# Side-chain swaps in a nanobody against ribosomal protein bL21

The starting design was a nanobody (VHH) that lay across the β-strands of its target, large ribosomal subunit protein bL21 from the Microgenomates group, using all three CDR loops and part of its framework.

Target sequence: MPEETYAIIQLSGKQFSVKPGEILVVPTQETPVDESFVISDVLLLSKAGKVTVGAPLVAKATVTAKVLEHRRTKKLRVATFKSKSRTRRVKGHRQGETVIEITAIK

Starting design: QVQLQESGGGLVQAGGSLRLSCAASGTISEFLFMGWYRQAPGKERELVAGILSGGRTHYADSVKSRFTISRDNAKNTVYLQMNSLKPEDTAVYYCAAIDEERPETYYWGQGTQVTVSS

Residues are numbered sequentially along each chain, without an antibody scheme. The binder's F33, L47 and I98 gathered around target I23, while its Y37 and Y106 hydrogen-bonded to the backbone of target G21 and I23, respectively. CDR2 covered target L68 and E69. Salt bridges joined binder E30, R56 and E100 to target K74, D34 and R71, in that order.

Nothing was measured: the structures were predicted, and every effect on binding was judged from a model's assessment of the interface. Each trial was made from, and compared with, the best design at that point, called the parent sequence.

## Trial 1: G54E and P103V

With G54E in CDR2 and P103V in CDR3, the design underperformed in silico. Glutamate, like glycine, only grazed target E69, and valine took over proline's contact with target V25. Elsewhere, binder E30 lost its salt bridge to target K74. Replacing glycine or proline can alter a loop's shape, but the cost could not be assigned to either swap.

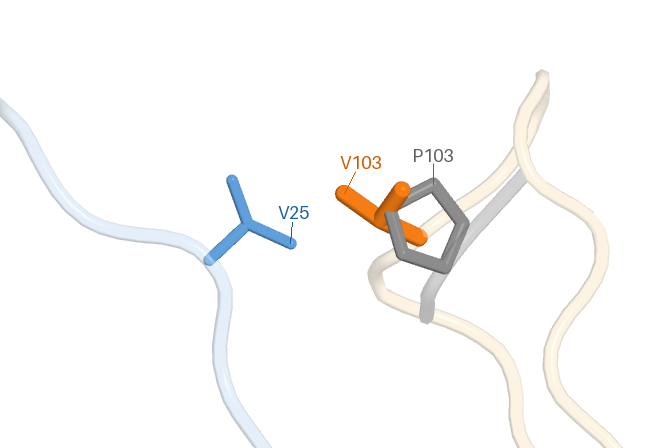
P103V beside target V25, with the old side chain gray, the new one orange and the target blue. Throughout, dashed lines are the polar contacts of just the one model drawn; the discussion ignores those that don't recur across predictions.

## Trial 2: L52Y and Y106N

L52Y in CDR2 was paired with Y106N in CDR3, and the modelled interface deteriorated sharply. In the parent sequence, L52 rested on target L68 and E69, and Y106 bonded to the backbone of target I23. The variant could not be placed reliably, so its contacts were unknown. Crowding by tyrosine and the short reach of asparagine were both plausible causes.

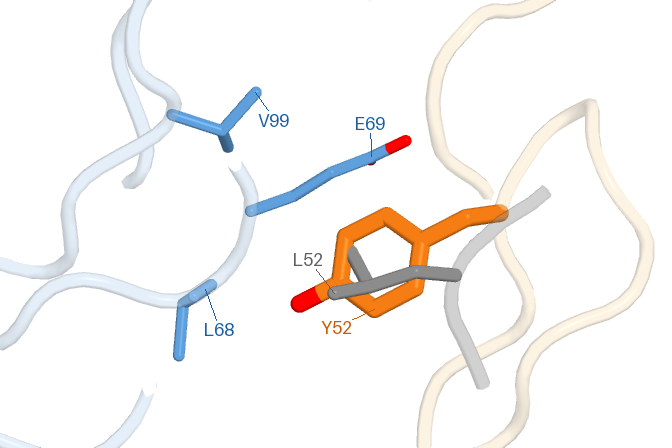
L52Y with target L68, E69 and V99.

## Trial 3: H58N

The CDR2 swap H58N outperformed the parent sequence in silico and was carried forward. Asparagine kept histidine's hydrogen bond to target E101 but gave up its packing against target L68, and binder L47 lost contact with target I23. These losses did not explain the gain, although a compact amide may have been an easier fit beside the carboxylate.

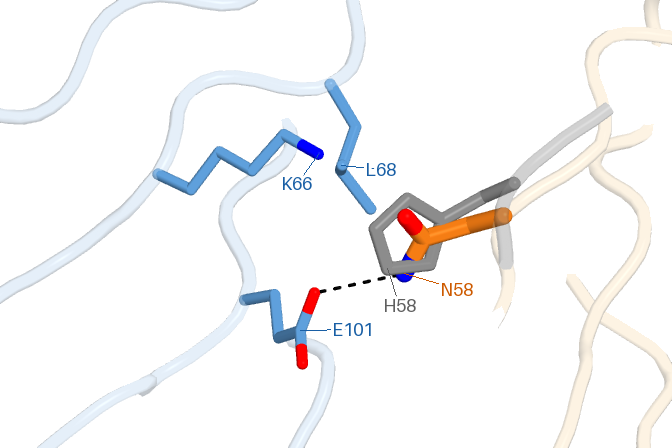
H58N among target K66, L68 and E101.

## Trial 4: Y106I

Y106I, in CDR3, was expected to give a weaker binder. In the new parent sequence, tyrosine lay against target E22 and bonded to the backbone of target I23. Isoleucine, which has no polar group, lost that bond and only brushed E22. Binder E44 also lost its hydrogen bond to the backbone of target T5.

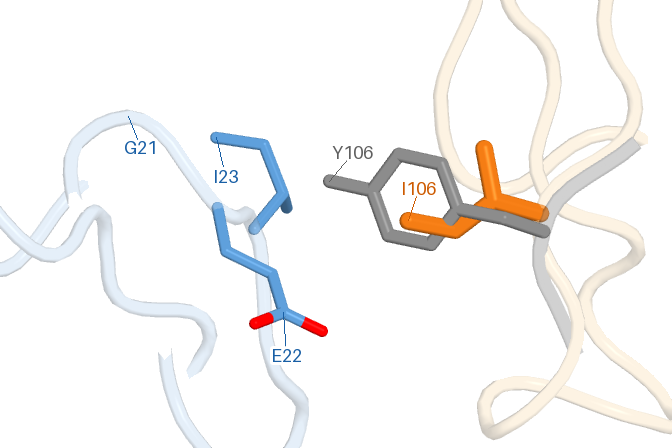
Y106I next to target G21, E22 and I23.

## Trial 5: Y106M

At the same position, Y106M underperformed in silico. Methionine reached target I23 and packed against it, but reproduced neither the backbone hydrogen bond nor the contact with target E22. Hydrophobic contact alone apparently could not replace what tyrosine offered this strand.

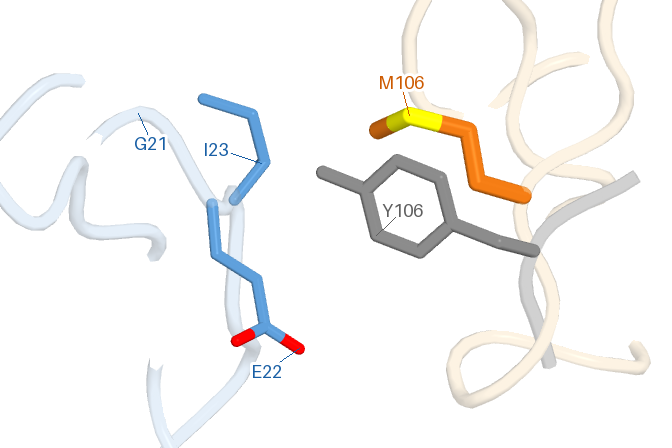
Y106M alongside target G21, E22 and I23.

## Trial 6: F33T and R56G

When F33T in CDR1 was combined with R56G in CDR2, the modelled interface deteriorated greatly, and no dependable binding geometry emerged. The swaps removed the ring that covered target I23 and the arginine that paired with target D34 and bonded to the backbone of target L68. Either loss could have been responsible.

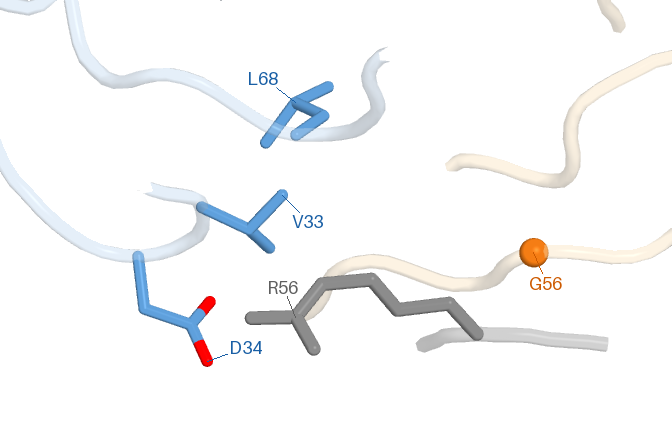
R56G near target V33, D34 and L68.

## Trial 7: E30S

The CDR1 swap E30S left the design's performance in silico about the same and was not kept. Glutamate had formed a salt bridge with target K74, whereas serine made no lasting contact. That charge pair therefore seemed to contribute little, as is common for salt bridges open to water.

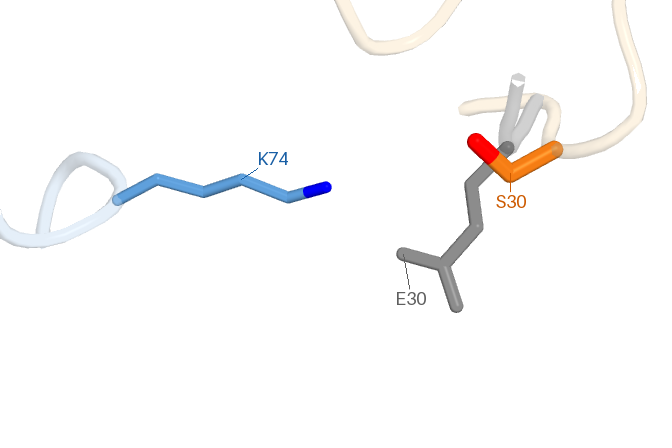
E30S and target K74.

## Trial 8: N58Y

With N58Y in CDR2, the design was expected to be a much weaker binder. Tyrosine still hydrogen-bonded to target E101 and added packing against it and target L68. Binder L47 regained target I23, while binder E44 lost its bond to the backbone of target T5. The added contacts brought no net benefit, perhaps because fitting the large ring disturbed the neighbouring framework.

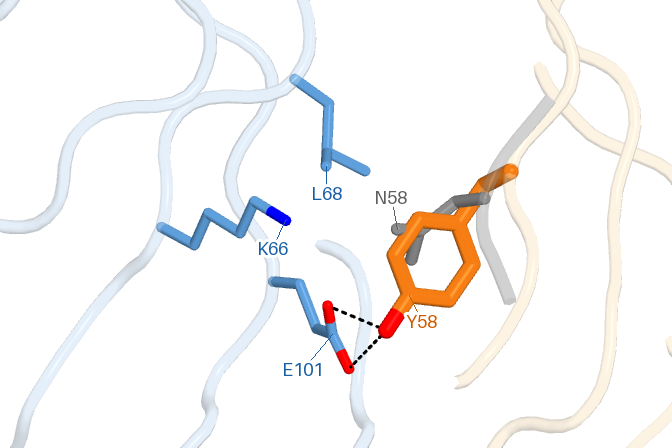
N58Y with target K66, L68 and E101.

## Trial 9: L32Y and N58V

The pair L32Y in CDR1 and N58V in CDR2 underperformed by a wide margin in silico. Where leucine had made only glancing contacts, tyrosine packed against target V25 and R71 and hydrogen-bonded to target E97. Valine touched target L68 but lost the bond to target E101. Binder L52 and R56 gained packing, but R56 also came near the like-charged target K66. That repulsion and the lost bond may have outweighed the gains, though the swaps were not tested separately.

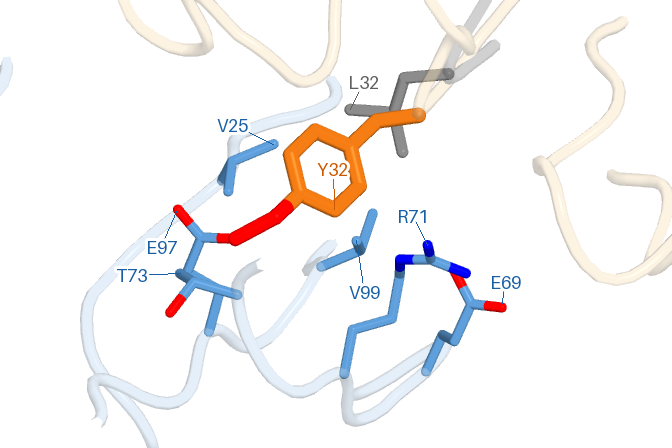
L32Y amid target residues including V25, R71 and E97.

## Trial 10: F33Y and Y106F

F33Y added a hydroxyl in CDR1, Y106F removed one in CDR3, and the modelled interface deteriorated severely. Y33 stayed on target I23, and F106 lay against target E22 and I23 without the backbone hydrogen bond. This agreed with the earlier evidence that the Y106 hydroxyl mattered, but a penalty from the new hydroxyl at position 33 could not be excluded.

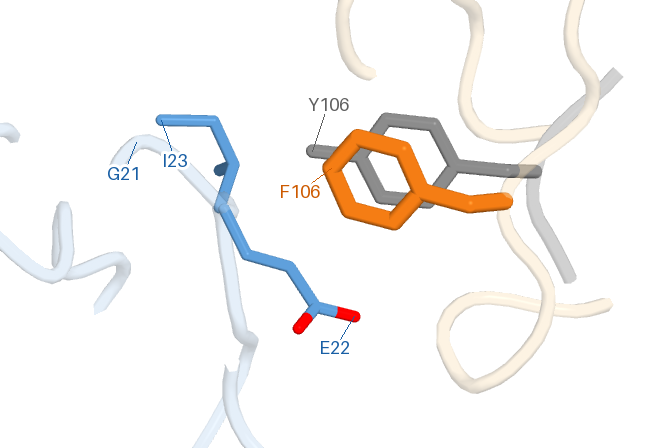
Y106F beside target G21, E22 and I23.

## Trial 11: G54L

G54L, in CDR2, performed on a par with the parent sequence in silico, and glycine was retained. Glycine had no consistent partner, and leucine merely skimmed target E69. The position appeared too peripheral for a hydrophobic side chain to bury useful surface.

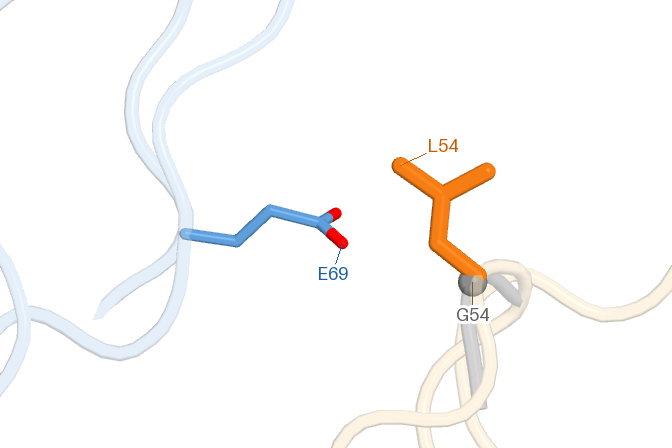
G54L near target E69.

## Trial 12: L32F

After L32F in CDR1, the modelled interface was no better and no worse, so the swap was dropped. Phenylalanine turned leucine's marginal contacts into packing against target I23, V25 and V99. However, binder L52 traded target L68 for V99, and binder P103 lost target V25. The larger ring seemed to redistribute packing without a net gain.

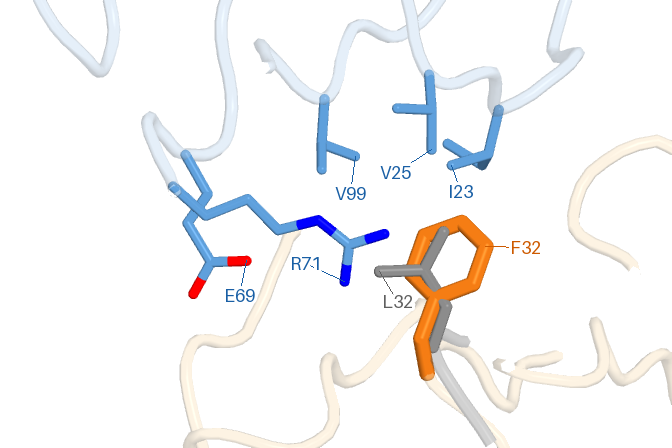
L32F among target I23, V25, E69, R71 and V99.

## Trial 13: E30D

The E30D variant, altered in CDR1, was expected to bind about as well as the parent sequence and was not adopted. Aspartate kept the negative charge but lost the salt bridge to target K74, presumably through its shorter reach. As with serine, the bridge appeared dispensable.

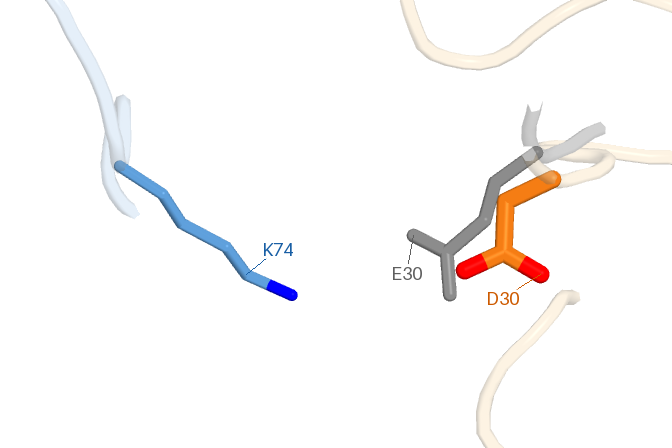
E30D with target K74.

## Trial 14: F33W and T105K

With F33W in CDR1 and T105K in CDR3, the modelled interface improved, and both swaps entered the parent sequence. Tryptophan packed against target I23 as phenylalanine had, while neither threonine nor lysine at position 105 held a target contact. Fuller coverage of I23 by the broader indole was a reasonable inference, but an indirect effect of lysine remained possible.

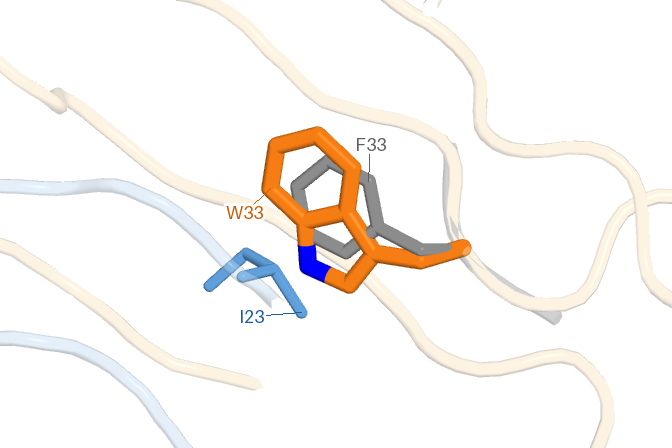
F33W against target I23.

## Trial 15: I98V

Trimming CDR3 with I98V made the design underperform in silico. Isoleucine had reached target I23, but valine, one carbon smaller, no longer held any target contact. Binder L52 also came away from target L68. The hydrophobic cluster around I23 seemed sensitive to even a small gap.

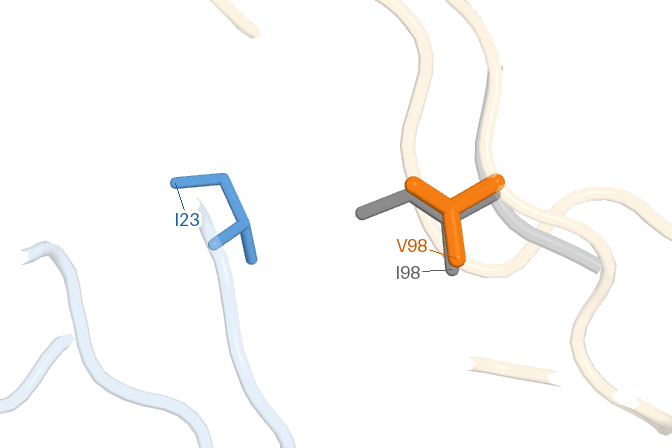
I98V beside target I23.

## Trial 16: W33I

The CDR1 swap W33I was expected to produce a far weaker binder. Isoleucine still touched target I23, but the nanobody shifted on the target: its L47 gained contact with I23, and its E44 lost the bond to the backbone of target T5. This suggested that a broad aromatic face at position 33 seated the binder in a way that a smaller, branched side chain could not.

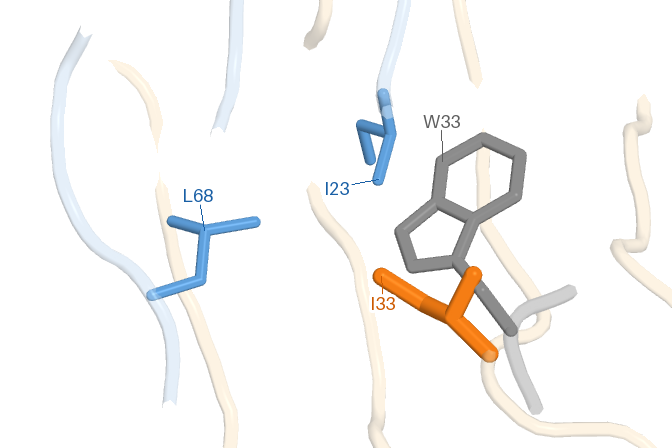
W33I with target I23 and L68.

## Trial 17: L52Y and Y106A

Together, L52Y in CDR2 and Y106A in CDR3 heavily underperformed the parent sequence in silico, and the prediction settled on no trustworthy arrangement. Leucine had fitted against target L68 and E69, and alanine lacked the ring and hydroxyl with which Y106 met target E22 and I23. Because L52Y was only tried alongside a loss of Y106, its own effect remained unknown.

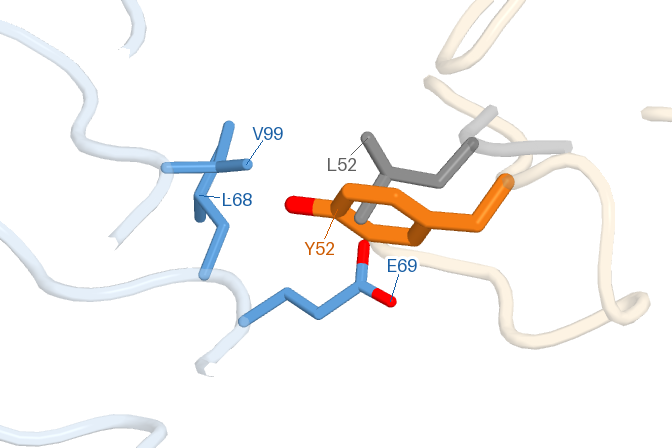
L52Y next to target L68, E69 and V99.

## Trial 18: L52H and N58R

The modelled interface deteriorated steeply with the CDR2 swaps L52H and N58R, leaving the binder's placement uncertain. In the parent sequence, L52 and N58 both leaned on target L68, and N58 bonded to target E101. Arginine could in principle pair with that glutamate, but it may have been too long, or histidine too polar to replace leucine.

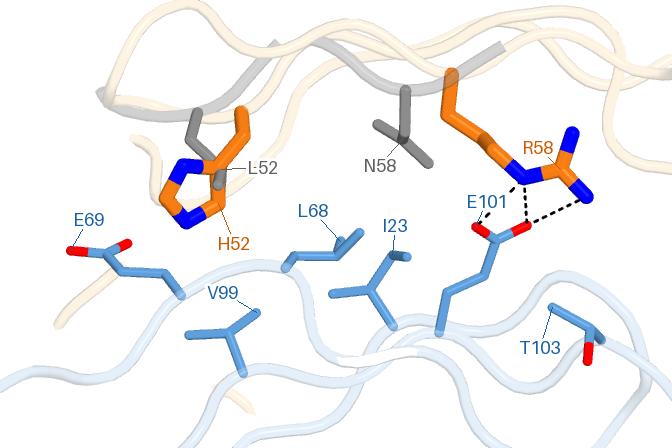
N58R and L52H amid target residues including L68, E69 and E101.

## The resulting design

The best design overall came from trial 14 and carried F33W, H58N and T105K. It far outperformed the starting design in silico, and its interface was predicted with confidence.

Final design: QVQLQESGGGLVQAGGSLRLSCAASGTISEFLWMGWYRQAPGKERELVAGILSGGRTNYADSVKSRFTISRDNAKNTVYLQMNSLKPEDTAVYYCAAIDEERPEKYYWGQGTQVTVSS

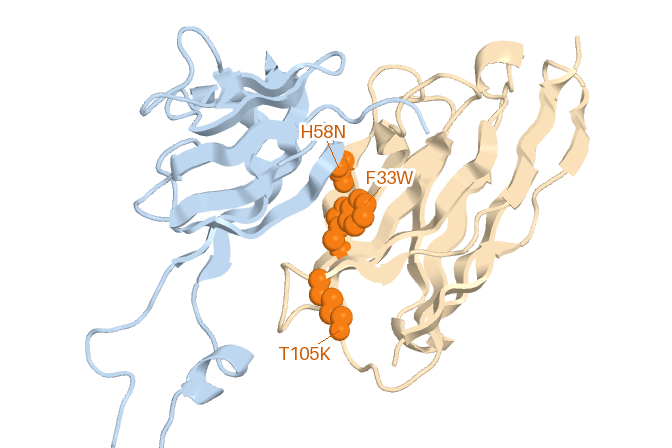
The whole final complex, with the target pale blue, the binder pale orange and the side chains changed by F33W, H58N and T105K as orange spheres.

## What this target wants from a binder

The predictions favored close hydrophobic cover for target I23, from a large aromatic at binder position 33 and isoleucine at 98. Along the same strand they favored tyrosine at 106, which both lay against target E22 and bonded to the backbone of I23. Opposite target E101, they preferred a small hydrogen-bonding side chain at binder position 58, with asparagine ahead of histidine and far ahead of tyrosine.

Binder L52 on target L68 and E69, and binder R56 paired with target D34, looked worth keeping, although they were changed only in double swaps. Binder Y37, E44, L47 and E100 also lined the interface but were never varied. Single swaps at binder positions 30, 32 and 54 made little difference.

The predictions argued against shrinking the side chains at 33 or 98, placing a bulky residue at 58, and trading the hydrogen bond of Y106 for hydrophobic contact alone.